# Shaping a minibinder against a bacterial oxidoreductase

An arginine on a target loop stands out in this site, surrounded by the starting binder's glutamates. Nearby lie a strand edge and largely nonpolar helical surfaces. The target is a bacterial SDR family NAD(P)-dependent oxidoreductase, possibly a single domain of it. All structures here are computed, and every effect on binding is a prediction rather than a measurement.

Target: HGVLNCSRHALAQMVEAGRGGRIVTVISDAGRVGEIHGLEAYSAAKAGAAGVTRSLARLGGRHGVTANCVALGGTRTPATAELLDDPETARKVFASYMLRRPGEPTDGAGLVVVLASRAGAWVTGQTIPVNGGYSVAL

Starting 90-residue minibinder: MVEVITLEELKKKKKPGGVPFVVFAESPDTVKFYAVFDDDVYLVRDLTSLSPEDRDSPEFLEELTEQVTEFMSWMAEFVEAAEEEEEEEQ

Folding the sequences together gives this model.
């Protein structure tokens, strides 16, 4: 399980150095843009990432390490840009999103940066949807 | 075992298993970006050239934001392409 192995390795290095750290895992919470259903594989992977995140946060907390997960909603790509430039199509595709639009790659970057900085020091063990209001629980 | 590759090499990979994850690991001396596919882990960025006293600076935060945005763009495109290949194989 690559996420677990990668994250355990990073945590071990941070513990050994004794200076704390931040682990932020980013996952896609949605399948292909234009599909309003997540695939079962993405749902299972999301649950696994959330579990790993909680475990890392528990282990790392005593060592000044936070661990969090950011779950991104459907995000605009060059492959889908022309399709989504049609307002009728965009409205149908993103009707389940409270913000009624696709995400942009920048929409989640700010949160990741906050979680990776000193500003995020009190947030740990969390899986946070950044999805325009599509999913309310992980 | 962690393989070191460039983002361009990562973009060329086909049929990686499972759902991709990006892991950002920040410590006082380094920021590392990993792309993870099931059991395959790739180190794609290592920003150890950044000064430790710069890690809360506007310059560091801007660089981090740019790098994070680039990886999030890649992740979104990868998810789209992988689902297209799955449909074609069916």
């Amino acid at each position: 399980h690559g996420v677990l192995n990668c994250s355990r390795h990073a945590l071990a290095q941070m513990v050994e150095a004794g200076r704390g750290g931040r682990i932020v895992t980013v996952i896609s919470d949605a399948g292909r843009v234009g599909e309003i259903h997540g695939l079962e594989a993405y749902s299972a992977a999301k649950a696994g990432a959330a579990g790993v995140t909680r475990s890392l946060a528990r282990l790392g907390g005593r060592h000044g390490v936070t661990a969090n997960c950011v779950a991104l909603g459907g995000t605009r790509t060059p492959a889908t840009a022309e399709l989504l430039d049609d307002p009728e199509t965009a409205r149908k595709v993103f009707a389940s999103y409270m913000l009624r639009r696709p995400g942009e790659p920048t929409d989640g970057a700010g949160l990741v940066v906050v979680l990776a900085s000193r500003a995020g020091a009190w947030v740990t063990g969390q899986t946070i949807p950044v999805n325009g209001g599509y999913s309310v629980a992980l | 075992m962690v393989e070191v590759i460039t983002l361009e090499e990562l973009k060329k990979k086909k049929k990686p298993g499972g759902v991709p994850f990006v892991v950002f690991a920040e410590s006082p001396d380094t920021v590392k970006f990993y792309a993870v596919f099931d059991d395959d882990v790739y180190l794609v960025r290592d920003l150890t050239s950044l000064s430790p006293e710069d890690r809360d600076s506007p310059e560091f935060l801007e660089e981090l934001t740019e790098q994070v945005t680039e990886f999030m763009s890649w992740m979104a495109e990868f998810v789209e392409a992988a689902e297209e290949e799955e449909e074609e194989e069916q």

Changes are always in the binder, and the residues they touch belong to the target. Each trial is built on and compared with the running best, initially the starting design.

## Trial 1

Problem: Loop residue D39 hydrogen-bonds to the backbone of target H1, and V68 in helix 2 packs against A109 and V112. What does D39L/V68Y do?

Solution: Predicted binding is much weaker, and no reliable pose emerges. Leucine cannot make that hydrogen bond and tyrosine may crowd the target helix; either could be responsible.

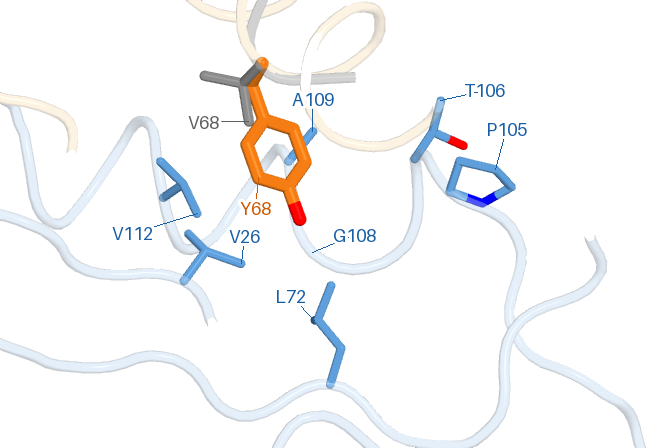
V68Y near target A109 and V112, with the old side chain gray, the new one orange and target residues blue. Each close-up shows one of several predicted models, with close polar atoms joined by dashes; the discussion ignores those that don't recur across predictions.

## Trial 2

Problem: Loop residue D29 forms a salt bridge with target R19, while V68 touches A109 and V112. How does D29Y/V68E fare?

Solution: The modelled interface deteriorates sharply, leaving the binder's placement uncertain. Losing the salt bridge or burying a charge could each be costly.

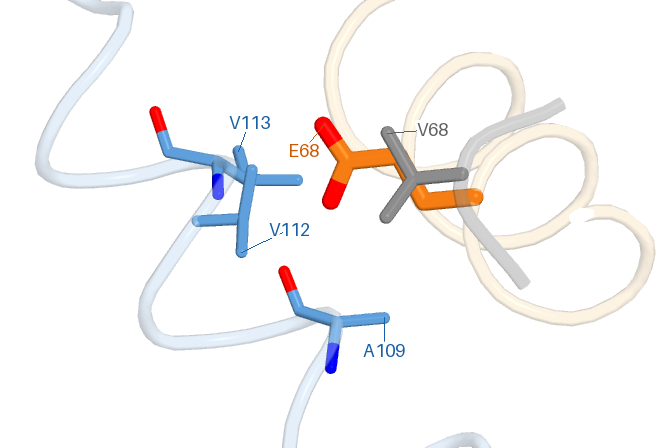
V68E beside target A109, V112 and V113.

## Trial 3

Problem: F24 in strand 1 pairs backbones with target V24 and packs on V24, V26 and V112. Y34 touches C6, and D38 bonds to G2 backbone to backbone. What follows from F24D/Y34R/D38Q?

Solution: The variant is predicted to bind far worse and has no dependable pose. Replacing aromatic rings with charges on a nonpolar surface is a plausible cause.

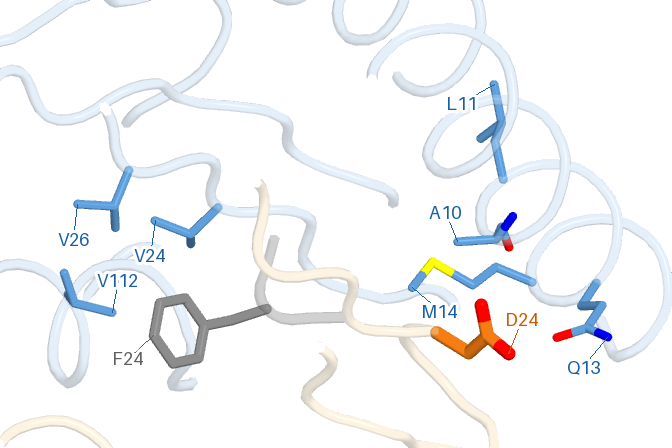
F24D, laid onto the earlier design's pose, near target V24, V26 and V112.

## Trial 4

Problem: In helix 2, V68 contacts target A109 and V112, and T69 contacts P105 and T106. What about V68I/T69D?

Solution: Predicted binding is about the same, and the running best stands. I68 additionally reaches V113, while D69 keeps only T106, so gains and losses may cancel.

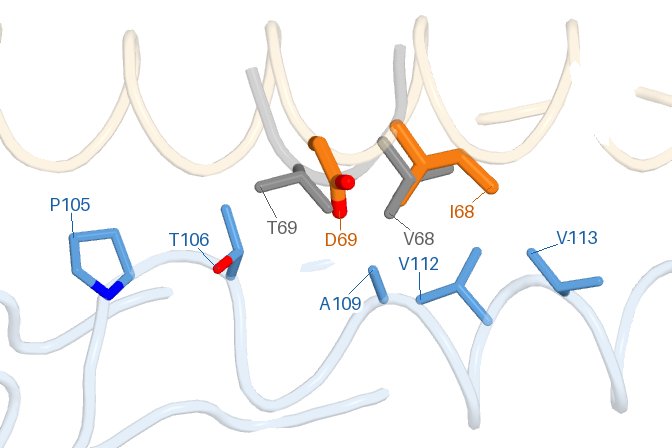
V68I/T69D with target P105, T106, A109, V112 and V113.

## Trial 5

Problem: Y34 in strand 2 rests on target C6. What is the effect of Y34S?

Solution: Predicted binding is reduced. Serine only grazes C6, and binder V23 and F24 lose some packing. The ring probably provides cover that a small polar group cannot.

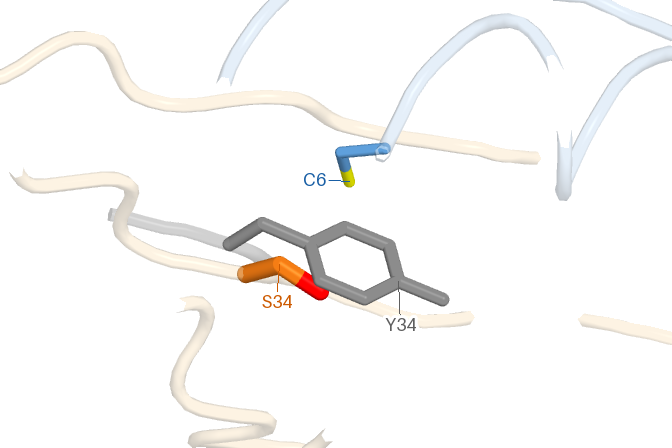
Y34S beside target C6.

## Trial 6

Problem: V22 in strand 1 pairs backbones with target V26. How does V22L compare?

Solution: Predicted binding is essentially unchanged, so V22 stays. Leucine retains the pairing and adds packing on V26, suggesting that the backbone matters more here.

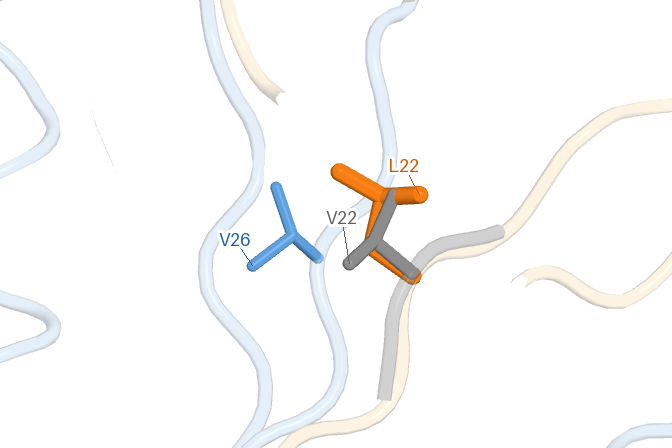
V22L beside target V26.

## Trial 7

Problem: F24 pairs with target V24, and its ring touches V24, V26 and V112. What does F24L do?

Solution: The modelled interface improves, making this the running best. Leucine keeps the backbone bond and packs on A116 instead. A smaller nonpolar group may sit more comfortably, though contacts alone do not explain the gain.

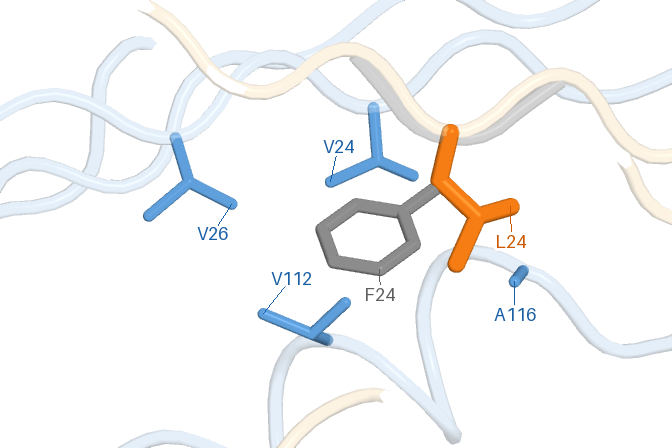
F24L among target V24, V26, V112 and A116.

## Trial 8

Problem: V41 in strand 3 packs on target G2 and C6. How does V41I fare?

Solution: The prediction hardly moves, and V41 remains. Isoleucine keeps C6 and swaps G2 for N5, apparently an even trade.

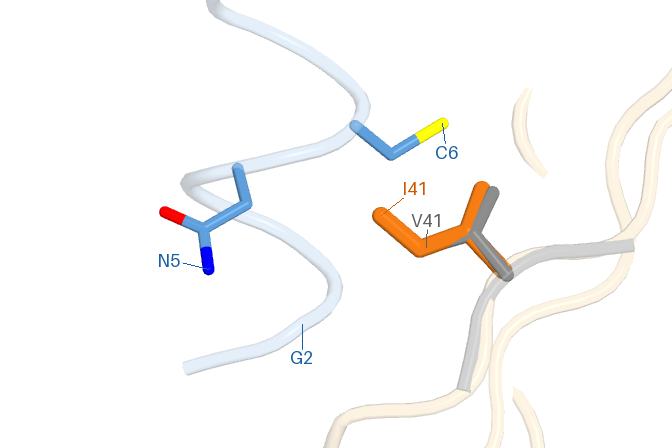
V41I near target G2, N5 and C6.

## Trial 9

Problem: V79 in helix 2 leans on target Y42. What happens with V79I?

Solution: This design is expected to be a stronger binder and becomes the running best. Isoleucine touches G31 and R32 as well as Y42, so its extra carbon probably fills space beside the loop. Elsewhere, binder K32 gains a hydrogen bond to target Q13.

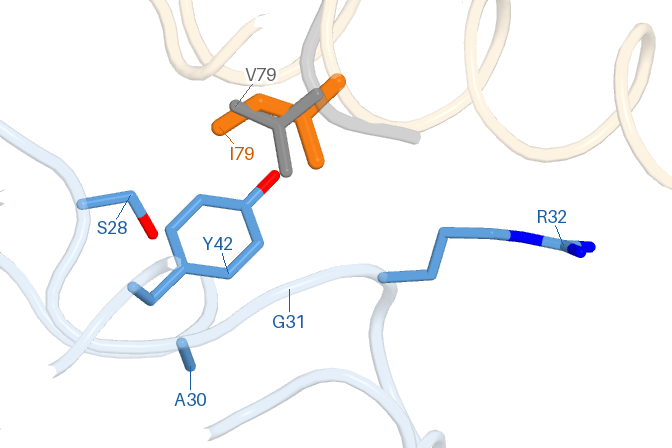
I79, introduced by V79I, near target G31, R32 and Y42.

## Trial 10

Problem: E80 in helix 2 forms a salt bridge with target R32, hydrogen-bonds to the V33 backbone and packs on R32 and T80. What does E80A do?

Solution: Predicted binding is weaker. Alanine merely brushes target A79, and losing glutamate's reach and polar interactions together is the likely cost.

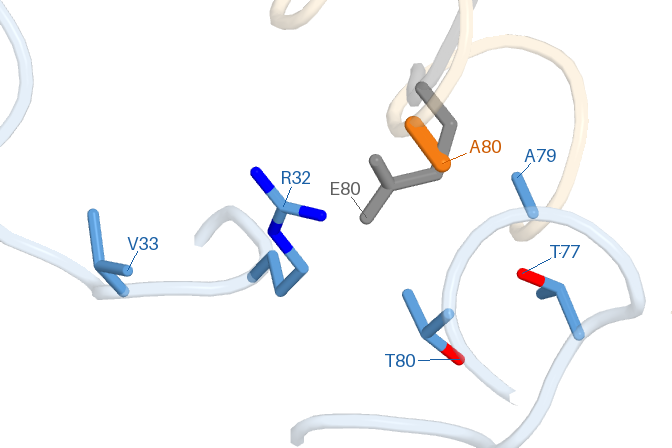
E80A near target R32, V33, A79 and T80.

## Trial 11

Problem: V23 in strand 1 packs on target C6. How does V23I compare?

Solution: It is predicted to bind worse. Isoleucine adds contact with V3, but binder F21 loses target A45 and binder D56 loses target R118. The added bulk may shift the binder's seating.

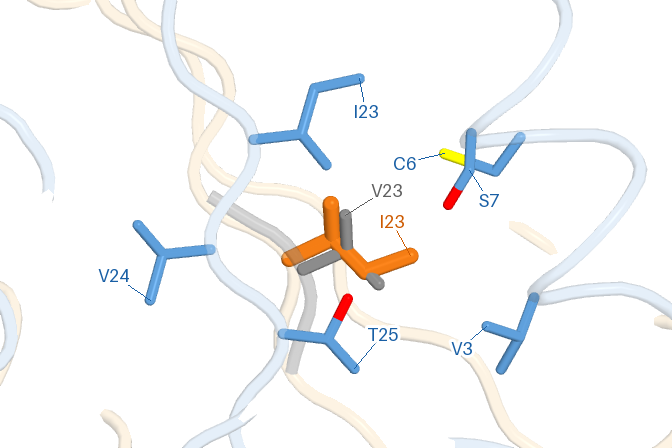
V23I near target V3 and C6.

## Trial 12

Problem: F21 in strand 1 touches target V3, I27, A45 and A49. D39 packs on and hydrogen-bonds to H1, and S73 in helix 2 touches P105. What follows from F21V/D39E/S73E?

Solution: Predicted binding is improved, and all three changes enter the running best. V21 keeps V3 and I27, E39 skims H1 and G2, and E73 stays on P105. These sparser contacts do not explain the gain, and no single change can be credited.

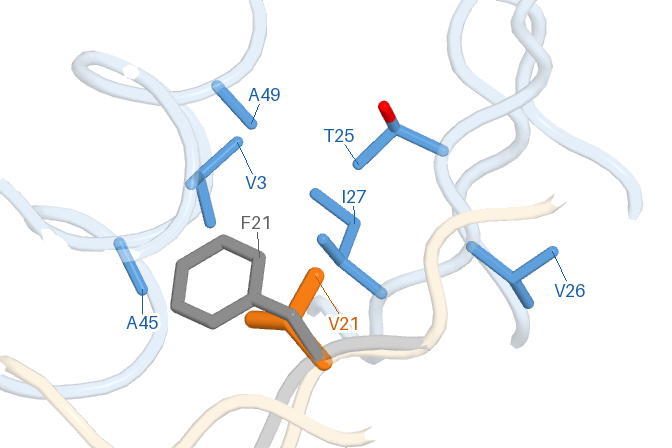
F21V near target V3, I27, A45 and A49.

## Trial 13

Problem: S27 in strand 1 touches target M14, V36 in strand 2 packs on G2 and V3, and T65 in helix 2 grazes A109 and V113. What about S27A/V36Y/T65I?

Solution: The modelled interface deteriorates. I65 packs on V113, but A27 hardly reaches M14, Y36 loses V3, and binder D38 loses its backbone bond to G2. Tyrosine may be too large here, though it is not tested alone.

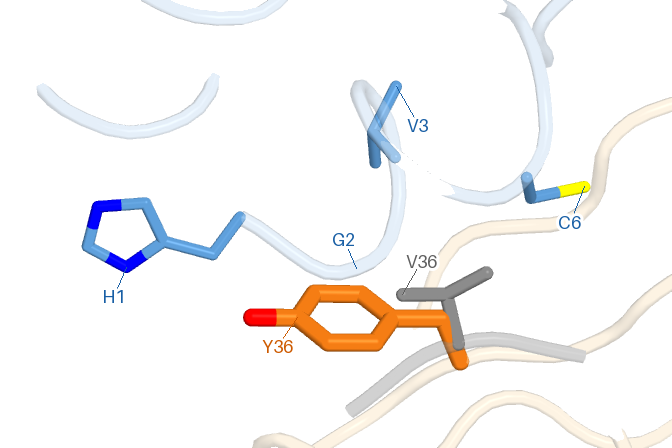
V36Y near target H1, G2, V3 and C6.

## Trial 14

Problem: L24 pairs with target V24, loop residue R55 has no stable partner, and L64 in helix 2 touches V113. What does L24Y/R55E/L64M do?

Solution: The variant is expected to be a much weaker binder. Y24 packs on R22, V24 and A116, E55 forms a salt bridge with R22, and M64 keeps V113. However, helix 2 loses contact with target G31, T75 and T77, so the new interactions may come with a poorer overall fit.

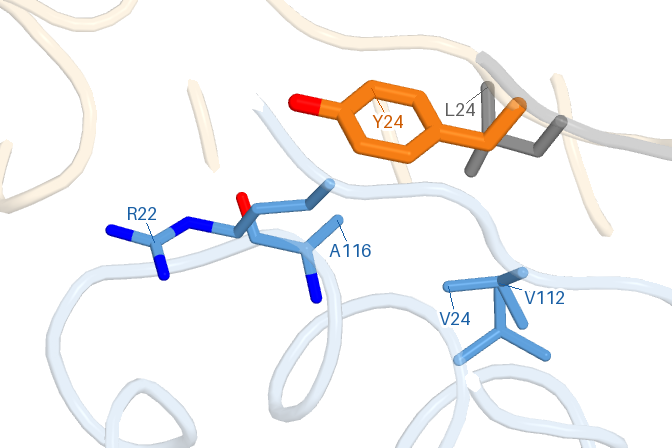
L24Y among target R22, V24, V112 and A116.

## Trial 15

Problem: E77 in helix 2 packs on target T77. How does E77D fare?

Solution: Predicted binding is about level, so E77 stays. The shorter aspartate only brushes T77 and P78, suggesting that this contact contributes little.

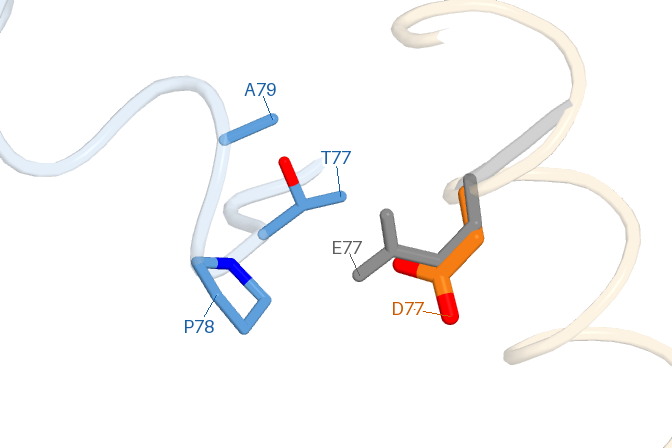
E77D near target T77, P78 and A79.

## Trial 16

Problem: E83 in helix 2 lightly touches target R32. What is the effect of E83M?

Solution: Predicted binding is neither clearly stronger nor weaker, and E83 remains. Methionine packs on target R32, E35 and L39, but binder E80 loses V33 and T80, possibly offsetting the gain.

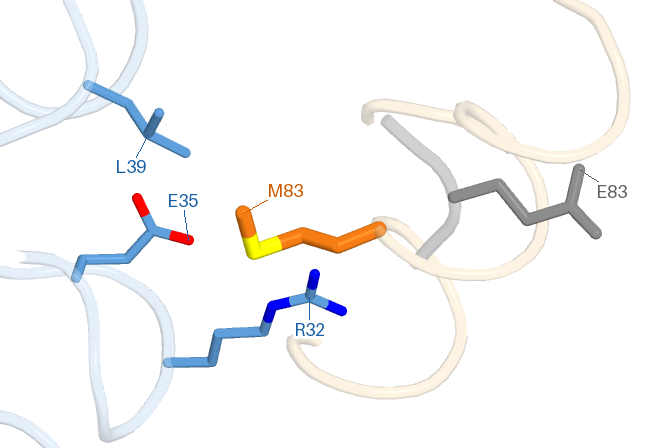
E83M with target R32, E35 and L39.

## Trial 17

Problem: Loop residue G18 grazes target Y42, and M72 in helix 2 packs on target V26, L72, G108, A109 and V112. What follows from G18L/M72I?

Solution: Predicted binding is stronger, and both changes join the running best. L18 has no steady partner, while I72 exchanges V26 and V112 for P105. Binder E80 and E83 gain salt bridges to target R32. The helix may settle better, but the two changes cannot be separated.

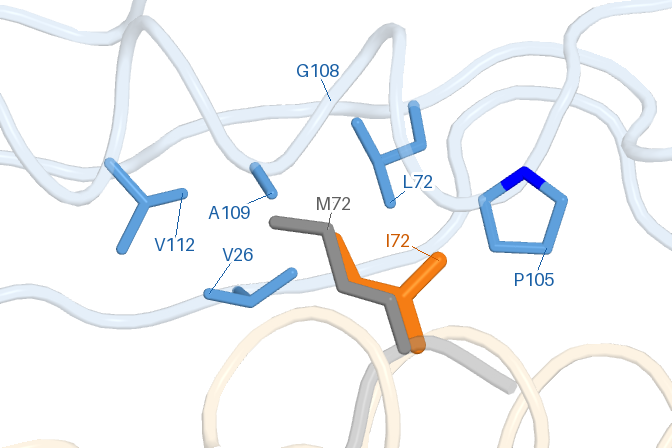
M72I among target V26, L72, P105, G108, A109 and V112.

## Trial 18

Problem: Loop residue V19 packs on target A41, Y42 and A45. How does V19M compare?

Solution: Predicted binding is little changed, and V19 stays. Methionine leaves that patch and skims S28 and A30, so the original packing may be dispensable.

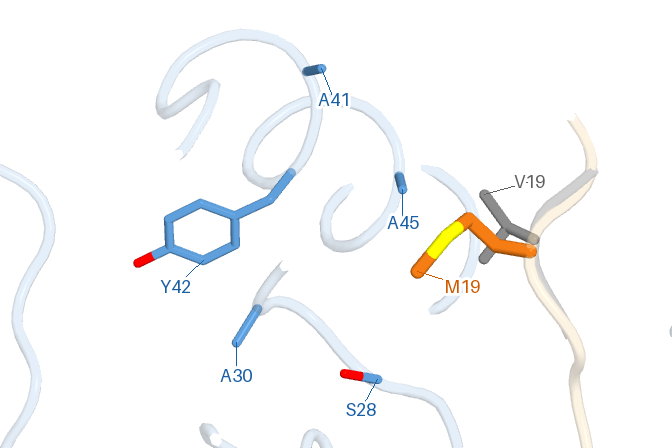
V19M near target S28, A30, A41, Y42 and A45.

## What this target wants

The overall best comes from trial 17 and carries G18L/F21V/F24L/D39E/M72I/S73E/V79I. Its modelled interface is confident, and it is predicted to bind far better than the starting design.

Final design: MVEVITLEELKKKKKPGLVPVVVLAESPDTVKFYAVFDEDVYLVRDLTSLSPEDRDSPEFLEELTEQVTEFIEWMAEFIEAAEEEEEEEQ

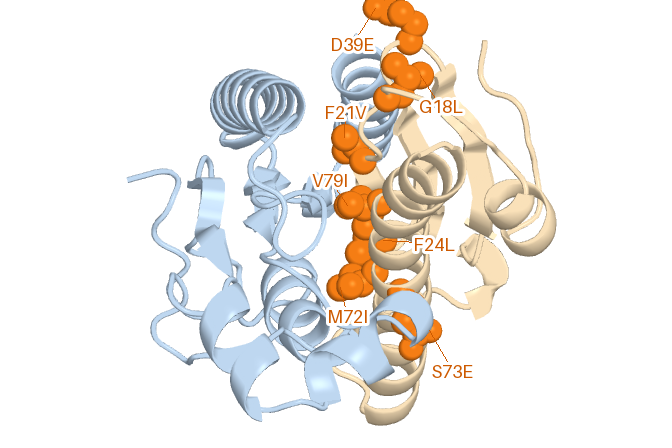
The final complex, with the target pale blue, the binder pale orange and side chains that differ from the start as orange spheres.

The predictions favor a binder strand whose positions 22, 24 and 26 pair with target V26, V24 and R22. Its nonpolar side chains do best at modest size: leucine over phenylalanine at 24, and valine over isoleucine at 23. Binder Y34 is preferred to serine for covering target C6.

Along helix 2, they favor aliphatic residues at 68 and 72 against the target helix around A109, isoleucine at 79 beside target G31, R32 and Y42, and glutamate at 80 facing R32. Binder positions 19, 22, 41, 77 and 83 tolerate the substitutions tried.

Charges or tyrosine at binder 24 and 68, and tyrosine at 36, look best avoided, although that evidence comes only from combined changes. Added contacts alone do not ensure stronger predicted binding, especially when others are lost elsewhere.